The target is the DUF3892 domain-containing protein from Clostridium.

Target sequence: MQFAFRSSHIIQDTIKNNNNDVIAYKLENGDIIMKEEAVSMASQGLIRGVTIESDSEGNEHLKNIEDPNSMS

Starting nanobody, numbered sequentially rather than by an antibody scheme: EVQLLESGGGLVQAGDSLRLSCAASGRTFSIKATGWFRQAPGKEREFVAAILLRNGFTYYADSVKGRFTISRDNAKNTVYLQMNSLKPEDTAIYYCAAILRSPLSMSPNPRGYDYWGQGTQVTVSS

All structures here are computed, and the effect of each edit is predicted from the modelled interface rather than measured.

## Design 1: L104F

The binder's Leu104, in CDR3, makes a backbone hydrogen bond with target Met34 and lies against Met34, Glu36 and Glu37. Replacing it with phenylalanine is predicted to be harmless but no help, so the starting nanobody remains the incumbent.

Phe104 keeps the hydrogen bond and touches Met34 and Glu37, though no longer Glu36. The larger ring seems to find nothing extra to hold.

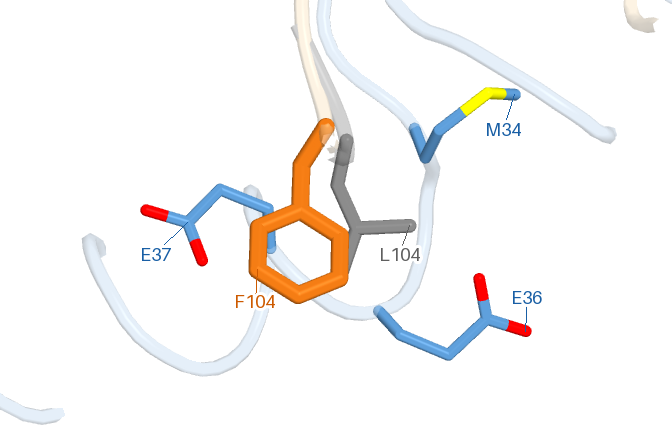
L104F, with the old side chain in gray, the new one in orange, and target Met34, Glu36 and Glu37 in blue. The close-ups each come from a single predicted structure, whose polar contacts are dashed; the description keeps to bonds found in a majority of the models.

## Design 2: P108N

Pro108 in CDR3 rests against target Gly30, and this edit makes it asparagine. The design ranks far lower and is dropped.

The variant cannot be placed reliably on the target, so its contacts are unknown. Proline restrains the backbone, and the more flexible asparagine may fail to hold this part of the loop in shape.

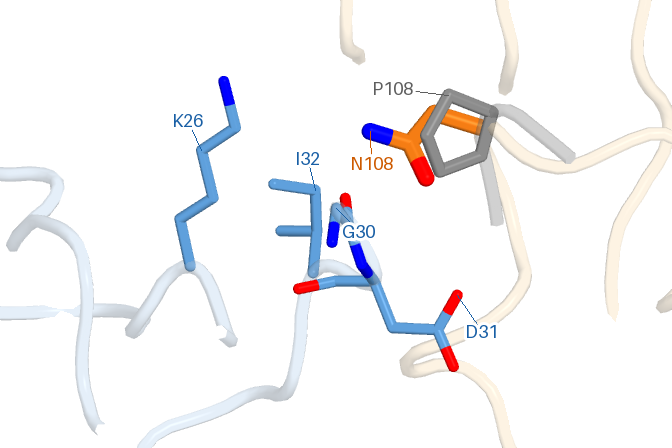
P108N overlaid on the incumbent's pose, near target Lys26, Gly30, Asp31 and Ile32.

## Design 3: I99G

Glycine replaces Ile99, a CDR3 residue with no consistent contact with the target. The result is expected to be a much stronger binder, and it becomes the incumbent.

Gly99 has no consistent target contact either, so direct contacts do not explain the gain. Removing a bulky side chain and freeing the backbone may let CDR3 settle more favorably against the target.

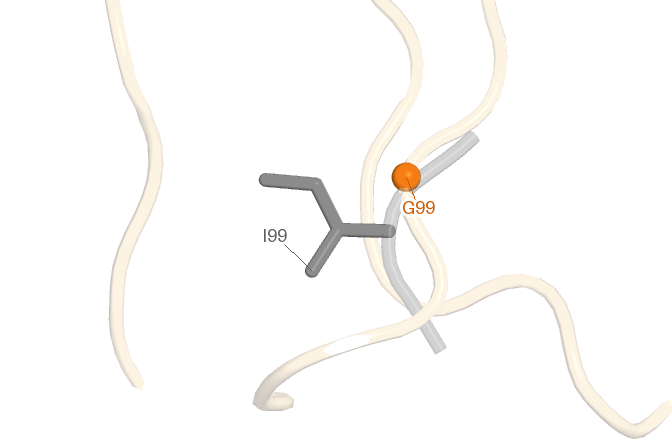
I99G, with no target residue near enough to be drawn.

## Design 4: R111F

In the new incumbent, Arg111 of CDR3 forms a salt bridge with target Asp31. With phenylalanine in its place, the design ranks about level, and arginine stays.

The salt bridge disappears, and the ring finds no lasting partner on the target. This charge pair therefore appears dispensable, perhaps because exposed charges are almost as well satisfied by water.

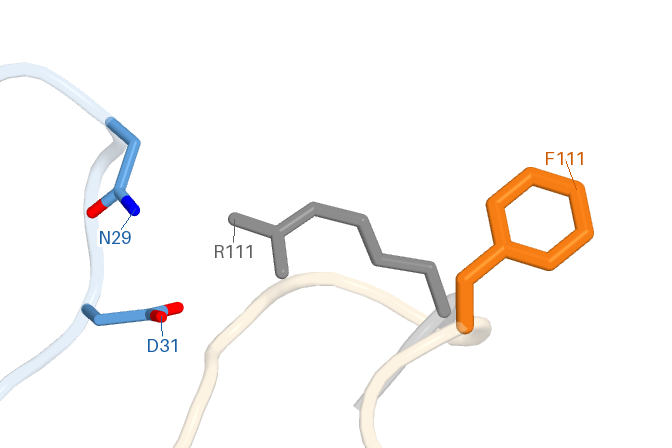
R111F, shown with target Asn29 and Asp31.

## Design 5: P108L

The binder's Pro108, still touching target Gly30, becomes leucine. This edit is predicted to impair binding severely and is not kept.

No dependable binding arrangement emerges. Leucine is nonpolar like proline, so hydrophobicity alone seems insufficient here. Like asparagine, it branches farther out from the backbone, a shape that may fit poorly against the target.

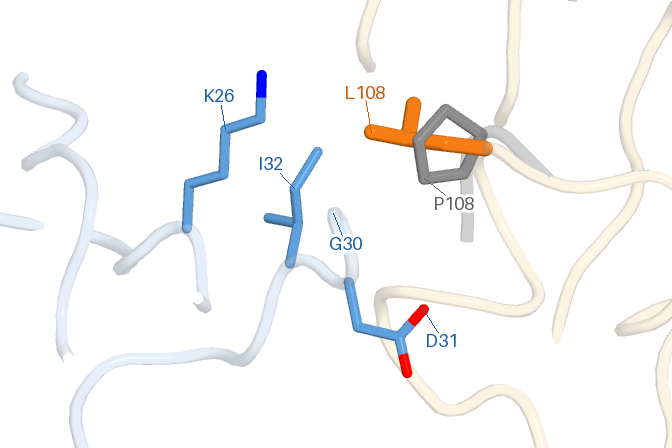
P108L superimposed on the incumbent's pose, beside target Lys26, Gly30, Asp31 and Ile32.

## Design 6: P108V

Valine now takes the place of the binder's Pro108 opposite target Gly30. The edit is predicted to improve binding, and I99G/P108V becomes the incumbent.

Val108 touches target Lys26 as well as Gly30 and makes a backbone hydrogen bond with Gly30. The binder's Ser107 gains a hydrogen bond to the Gly30 backbone and close contact with target Asp31, while its Ser102 gains a hydrogen bond to target Glu37. Valine has the backbone NH that proline lacks, and its branch at the beta carbon favors an extended chain. Together these probably help CDR3 pair with the target's strand.

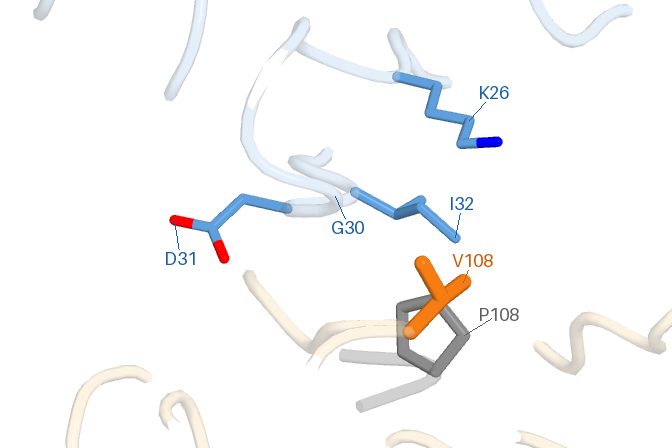
P108V, with target Lys26, Gly30, Asp31 and Ile32.

## Design 7: S107H

The binder's Ser107 sits against target Asp31 and hydrogen bonds to both that residue and the backbone of Gly30. Histidine at this position is predicted to be very harmful, so serine is retained.

The modelled complex becomes too uncertain to read. A small hydroxyl appears to suit this close polar contact, where an imidazole ring would probably crowd the target and miss serine's hydrogen bonds.

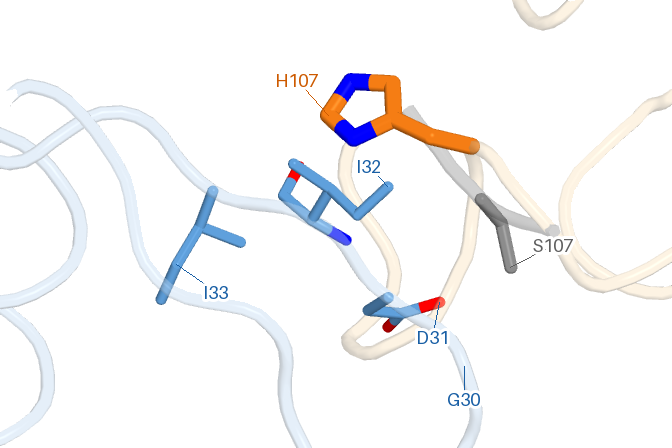
S107H laid onto the incumbent's pose, next to target Gly30, Asp31, Ile32 and Ile33.

## Design 8: L104F

Phenylalanine is tried at binder position 104 again, now in the I99G/P108V background, where leucine touches target Met34 and Glu37 and bonds to the Met34 backbone. Predicted binding is essentially unchanged, and the incumbent stands.

Phe104 reproduces those contacts. Elsewhere, a salt bridge from binder Arg101 to target Asp31 is lost, as is the bond from binder Ser102 to Glu37, which suggests that neither contributes much.

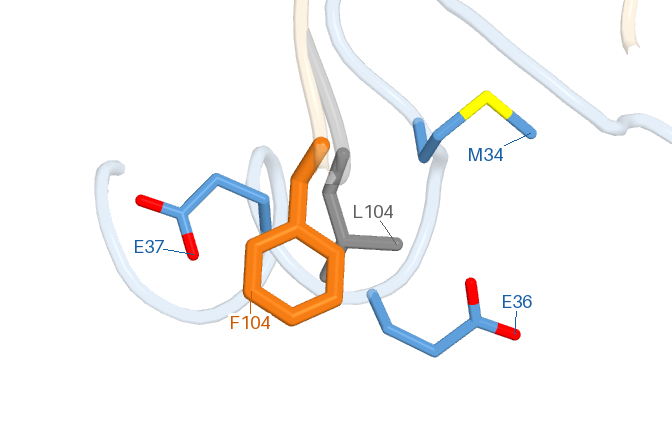
L104F in the I99G/P108V background, with target Met34, Glu36 and Glu37.

## Design 9: L104Y

The binder's Leu104, lying against target Met34 and Glu37, is exchanged for tyrosine. The design ranks alongside the incumbent and does not replace it.

Tyr104 retains the backbone bond with Met34 and the contact with Glu37, but it no longer leans on Met34. Binder Ser102 also loses its bond to Glu37. Side-chain contact with Met34 from this position appears to be optional.

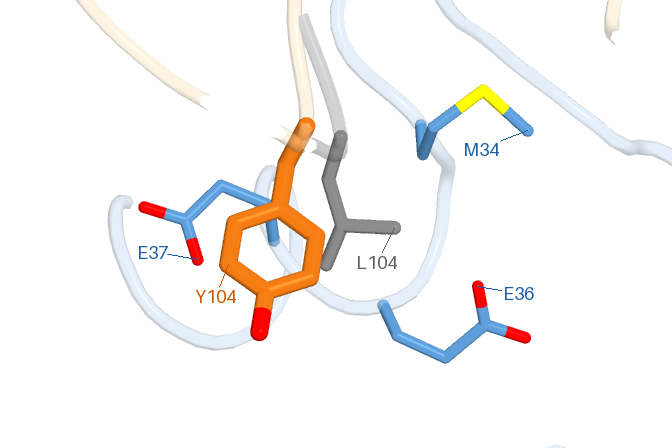
L104Y, beside target Met34, Glu36 and Glu37.

## Design 10: L104S

Serine, small and polar, replaces the binder's Leu104 next to target Met34 and Glu37. The edit is predicted to be harmless, with no gain, and leucine stays.

Ser104 still touches both residues and keeps the backbone bond with Met34. Since serine does about as well as leucine or an aromatic ring, this position probably contributes mainly through its backbone.

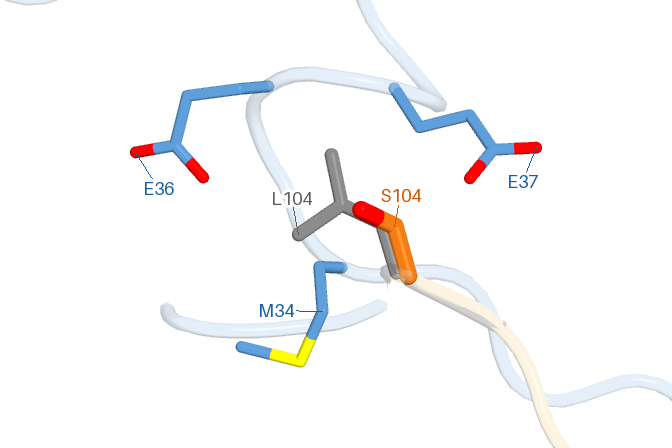
L104S, shown against target Met34, Glu36 and Glu37.

## Design 11: L52Y

In CDR2, Leu52 touches target Met34, and this edit turns it into tyrosine. The design is expected to be a much weaker binder and is set aside.

Tyr52 still reaches Met34, but the CDR3 contacts change. Binder Leu104 no longer nestles against Met34 or Glu37, Ser102 loses its bond to Glu37, and Pro103 touches that glutamate instead. The likely cause is crowding, with the larger ring displacing the CDR3 residues that share this patch.

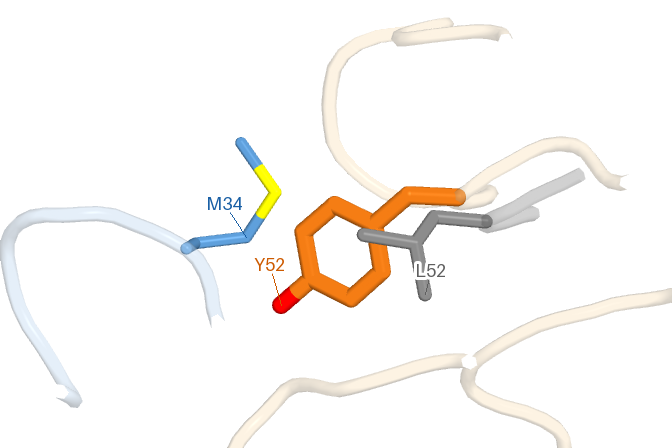
L52Y, with target Met34.

## Design 12: N109I

Asn109 in CDR3 hydrogen bonds to the backbone of Asn29, in a target loop. With isoleucine there, the design ranks far below the incumbent and is discarded.

The prediction gives no trustworthy placement for the binder. Isoleucine's side chain cannot form hydrogen bonds, so the edit may remove an anchor at this end of the interface. It may also resist a turn that asparagine adopts easily.

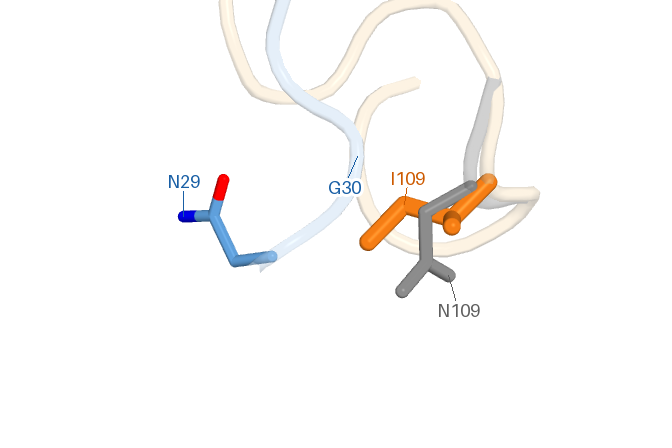
N109I overlaid on the incumbent's pose, near target Asn29 and Gly30.

## Design 13: V108T

The binder's Val108 contacts target Lys26 and Gly30 and pairs with the Gly30 backbone. Changing it to threonine is predicted to be neutral, so valine is carried forward.

Thr108 keeps the backbone pairing, adds a hydrogen bond to the Gly30 backbone, and now rests against target Ile32 instead. Binder Ser107 loses its own bond to Gly30. Threonine shares valine's compact, beta-branched shape, which suggests that shape matters more than polarity here.

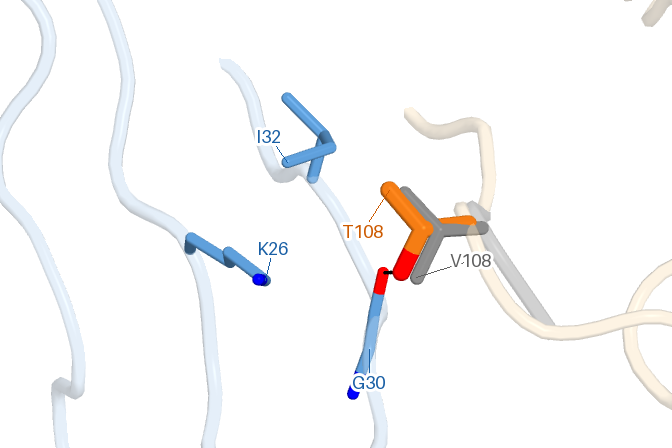
V108T, with target Lys26, Gly30 and Ile32.

## Design 14: M106I

Met106 in CDR3 lies against target Ile32, and their backbones are hydrogen bonded. Isoleucine in its place ranks about the same, leaving the incumbent as it is.

Ile106 preserves both interactions, so another aliphatic side chain can apparently do methionine's job. The links from binder Arg101 to target Asp31 and from binder Ser102 to target Glu37 drop out, again at no evident cost.

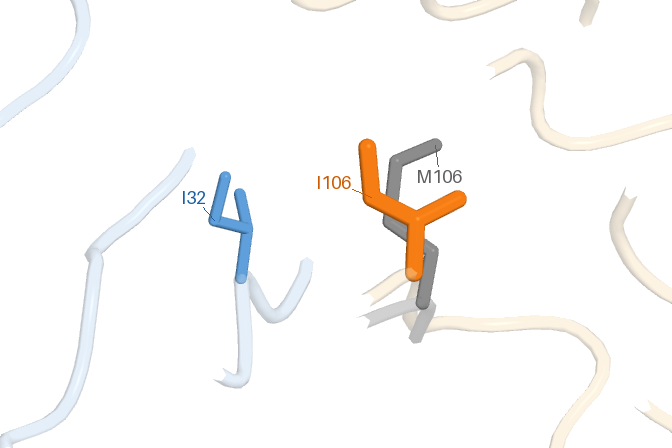
M106I, next to target Ile32.

## Design 15: M106H

Histidine replaces the binder's Met106, the partner of target Ile32. This is predicted to impair binding greatly, and methionine is kept.

The variant has no well-defined position on the target. A rigid, polar ring is probably a poor match for the hydrocarbon side chain of Ile32, which methionine and isoleucine can both cover.

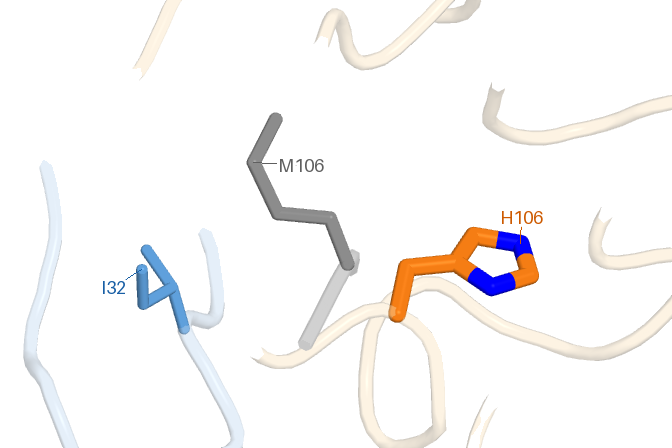
M106H superimposed on the incumbent's pose, beside target Ile32.

## Design 16: L104K

Lysine brings a positive charge to binder position 104, where leucine touches target Met34 and Glu37. The design is expected to be neither a stronger nor a weaker binder, and it is not adopted.

Lys104 keeps those contacts and the backbone bond with Met34, but forms no salt bridge with the nearby glutamates. Binder Arg101 and Ser102 lose their links to target Asp31 and Glu37, respectively. The result again points to a position that is largely indifferent to its side chain.

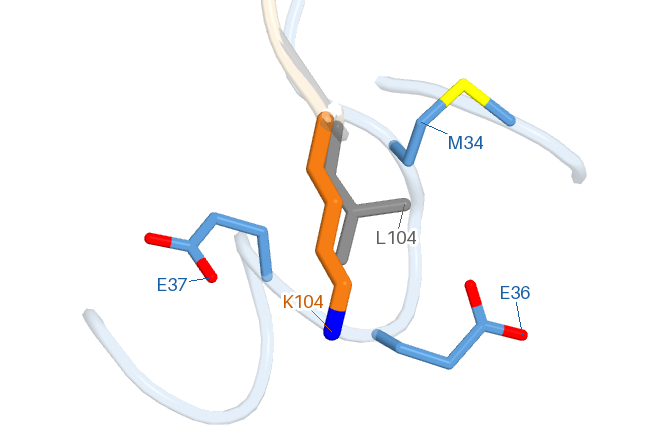
L104K, near target Met34, Glu36 and Glu37.

## Design 17: M106G

Glycine removes the side chain of binder Met106, which covers target Ile32 alongside their backbone bond. The edit is predicted to be highly harmful and goes no further.

No reliable complex is obtained. Although glycine could still form the backbone bond in principle, that pairing probably needs support from a nonpolar side chain. Added flexibility may also loosen this stretch of the loop.

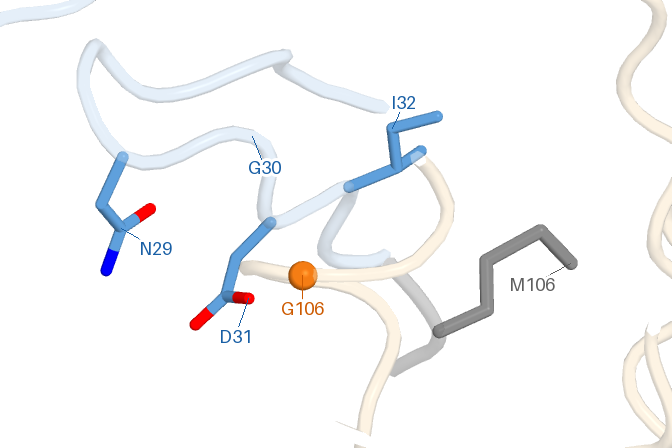
M106G laid onto the incumbent's pose, with target Asn29, Gly30, Asp31 and Ile32.

## Design 18: L52K

The binder's Leu52, in contact with target Met34, becomes lysine. The design ranks much lower, and leucine remains.

Lys52 still touches Met34, but the binder shifts on the target. Its Leu104 loses the backbone bond with Met34, and its Arg101 and Ser102 part from target Asp31 and Glu37. A long, charged side chain probably fits this nonpolar patch poorly and, like tyrosine, disturbs the neighboring CDR3.

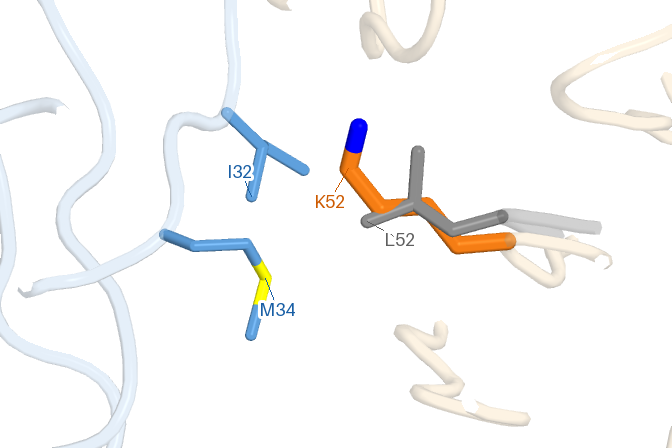
L52K, with target Ile32 and Met34.

## Design 19: V108N

Asparagine replaces binder Val108, which touches target Lys26 and Gly30 and bonds to the Gly30 backbone. The variant is expected to be a far weaker binder, so the incumbent holds.

As with P108N, its placement is too uncertain to assign contacts. Because threonine is tolerated, polarity alone is unlikely to be the cause. Asparagine more probably lacks the shape and backbone preference that this position needs.

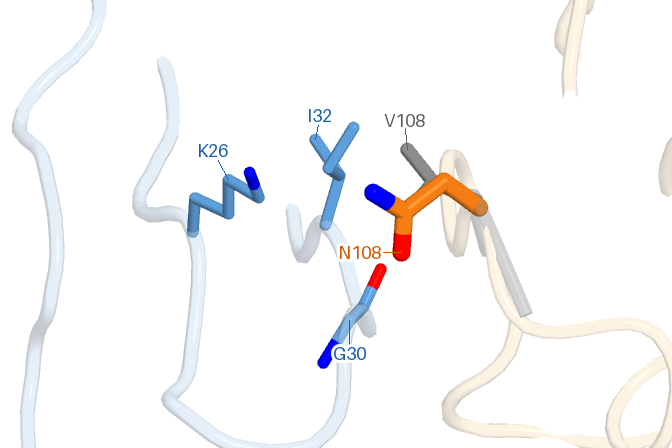
V108N overlaid on the incumbent's pose, near target Lys26, Gly30 and Ile32.

## The final design

The best design overall is I99G/P108V. It ranks far higher than the starting nanobody, and its interface is predicted with moderate confidence.

Final sequence: EVQLLESGGGLVQAGDSLRLSCAASGRTFSIKATGWFRQAPGKEREFVAAILLRNGFTYYADSVKGRFTISRDNAKNTVYLQMNSLKPEDTAIYYCAAGLRSPLSMSVNPRGYDYWGQGTQVTVSS

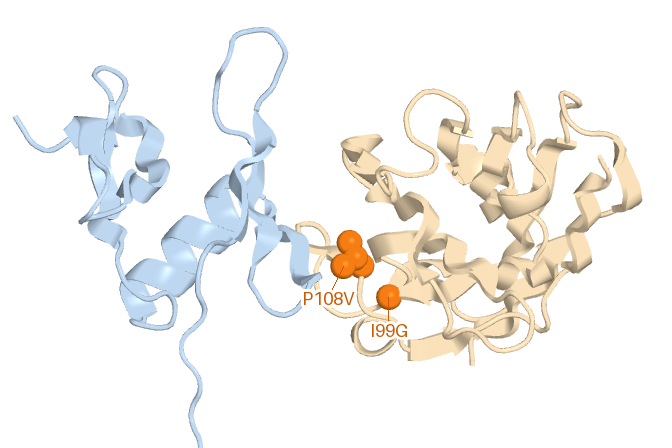
The whole final complex, with the target in pale blue, the binder in pale orange and the I99G/P108V edits as orange spheres.

## What this target wants from a binder

The predictions favor a CDR3 that runs along the target strand from Gly30 to Met34, with binder positions 104, 106 and 108 making backbone hydrogen bonds to Met34, Ile32 and Gly30, respectively. Position 108 does best with a compact, beta-branched residue, valine or threonine. Position 106 calls for a nonpolar side chain such as methionine or isoleucine. Serine at 107 and asparagine at 109 supply hydrogen bonds to the target's Asn29 to Asp31 segment and look worth preserving, though each faces only one alternative here. Away from the contact surface, glycine is strongly favored over isoleucine at binder position 99, possibly through its effect on loop shape.

In CDR2, the predictions favor leucine at 52, against target Met34. Binder Phe57 covers target Ile15, Ile23, Ala24, Ile32 and Met34, and binder Tyr59 joins it over Ile15 and Ile32. These aromatics are never edited, nor is binder Ser105 against target Ile33, so their importance is inferred from contacts alone.

The binder's position 104 accepts aromatic, small polar and positively charged side chains without predicted gain, and the polar links made by its Arg101, Ser102 and Arg111 appear expendable. The predictions argue against tyrosine or lysine at 52, histidine or glycine at 106, histidine at 107, asparagine or leucine at 108, and isoleucine at 109.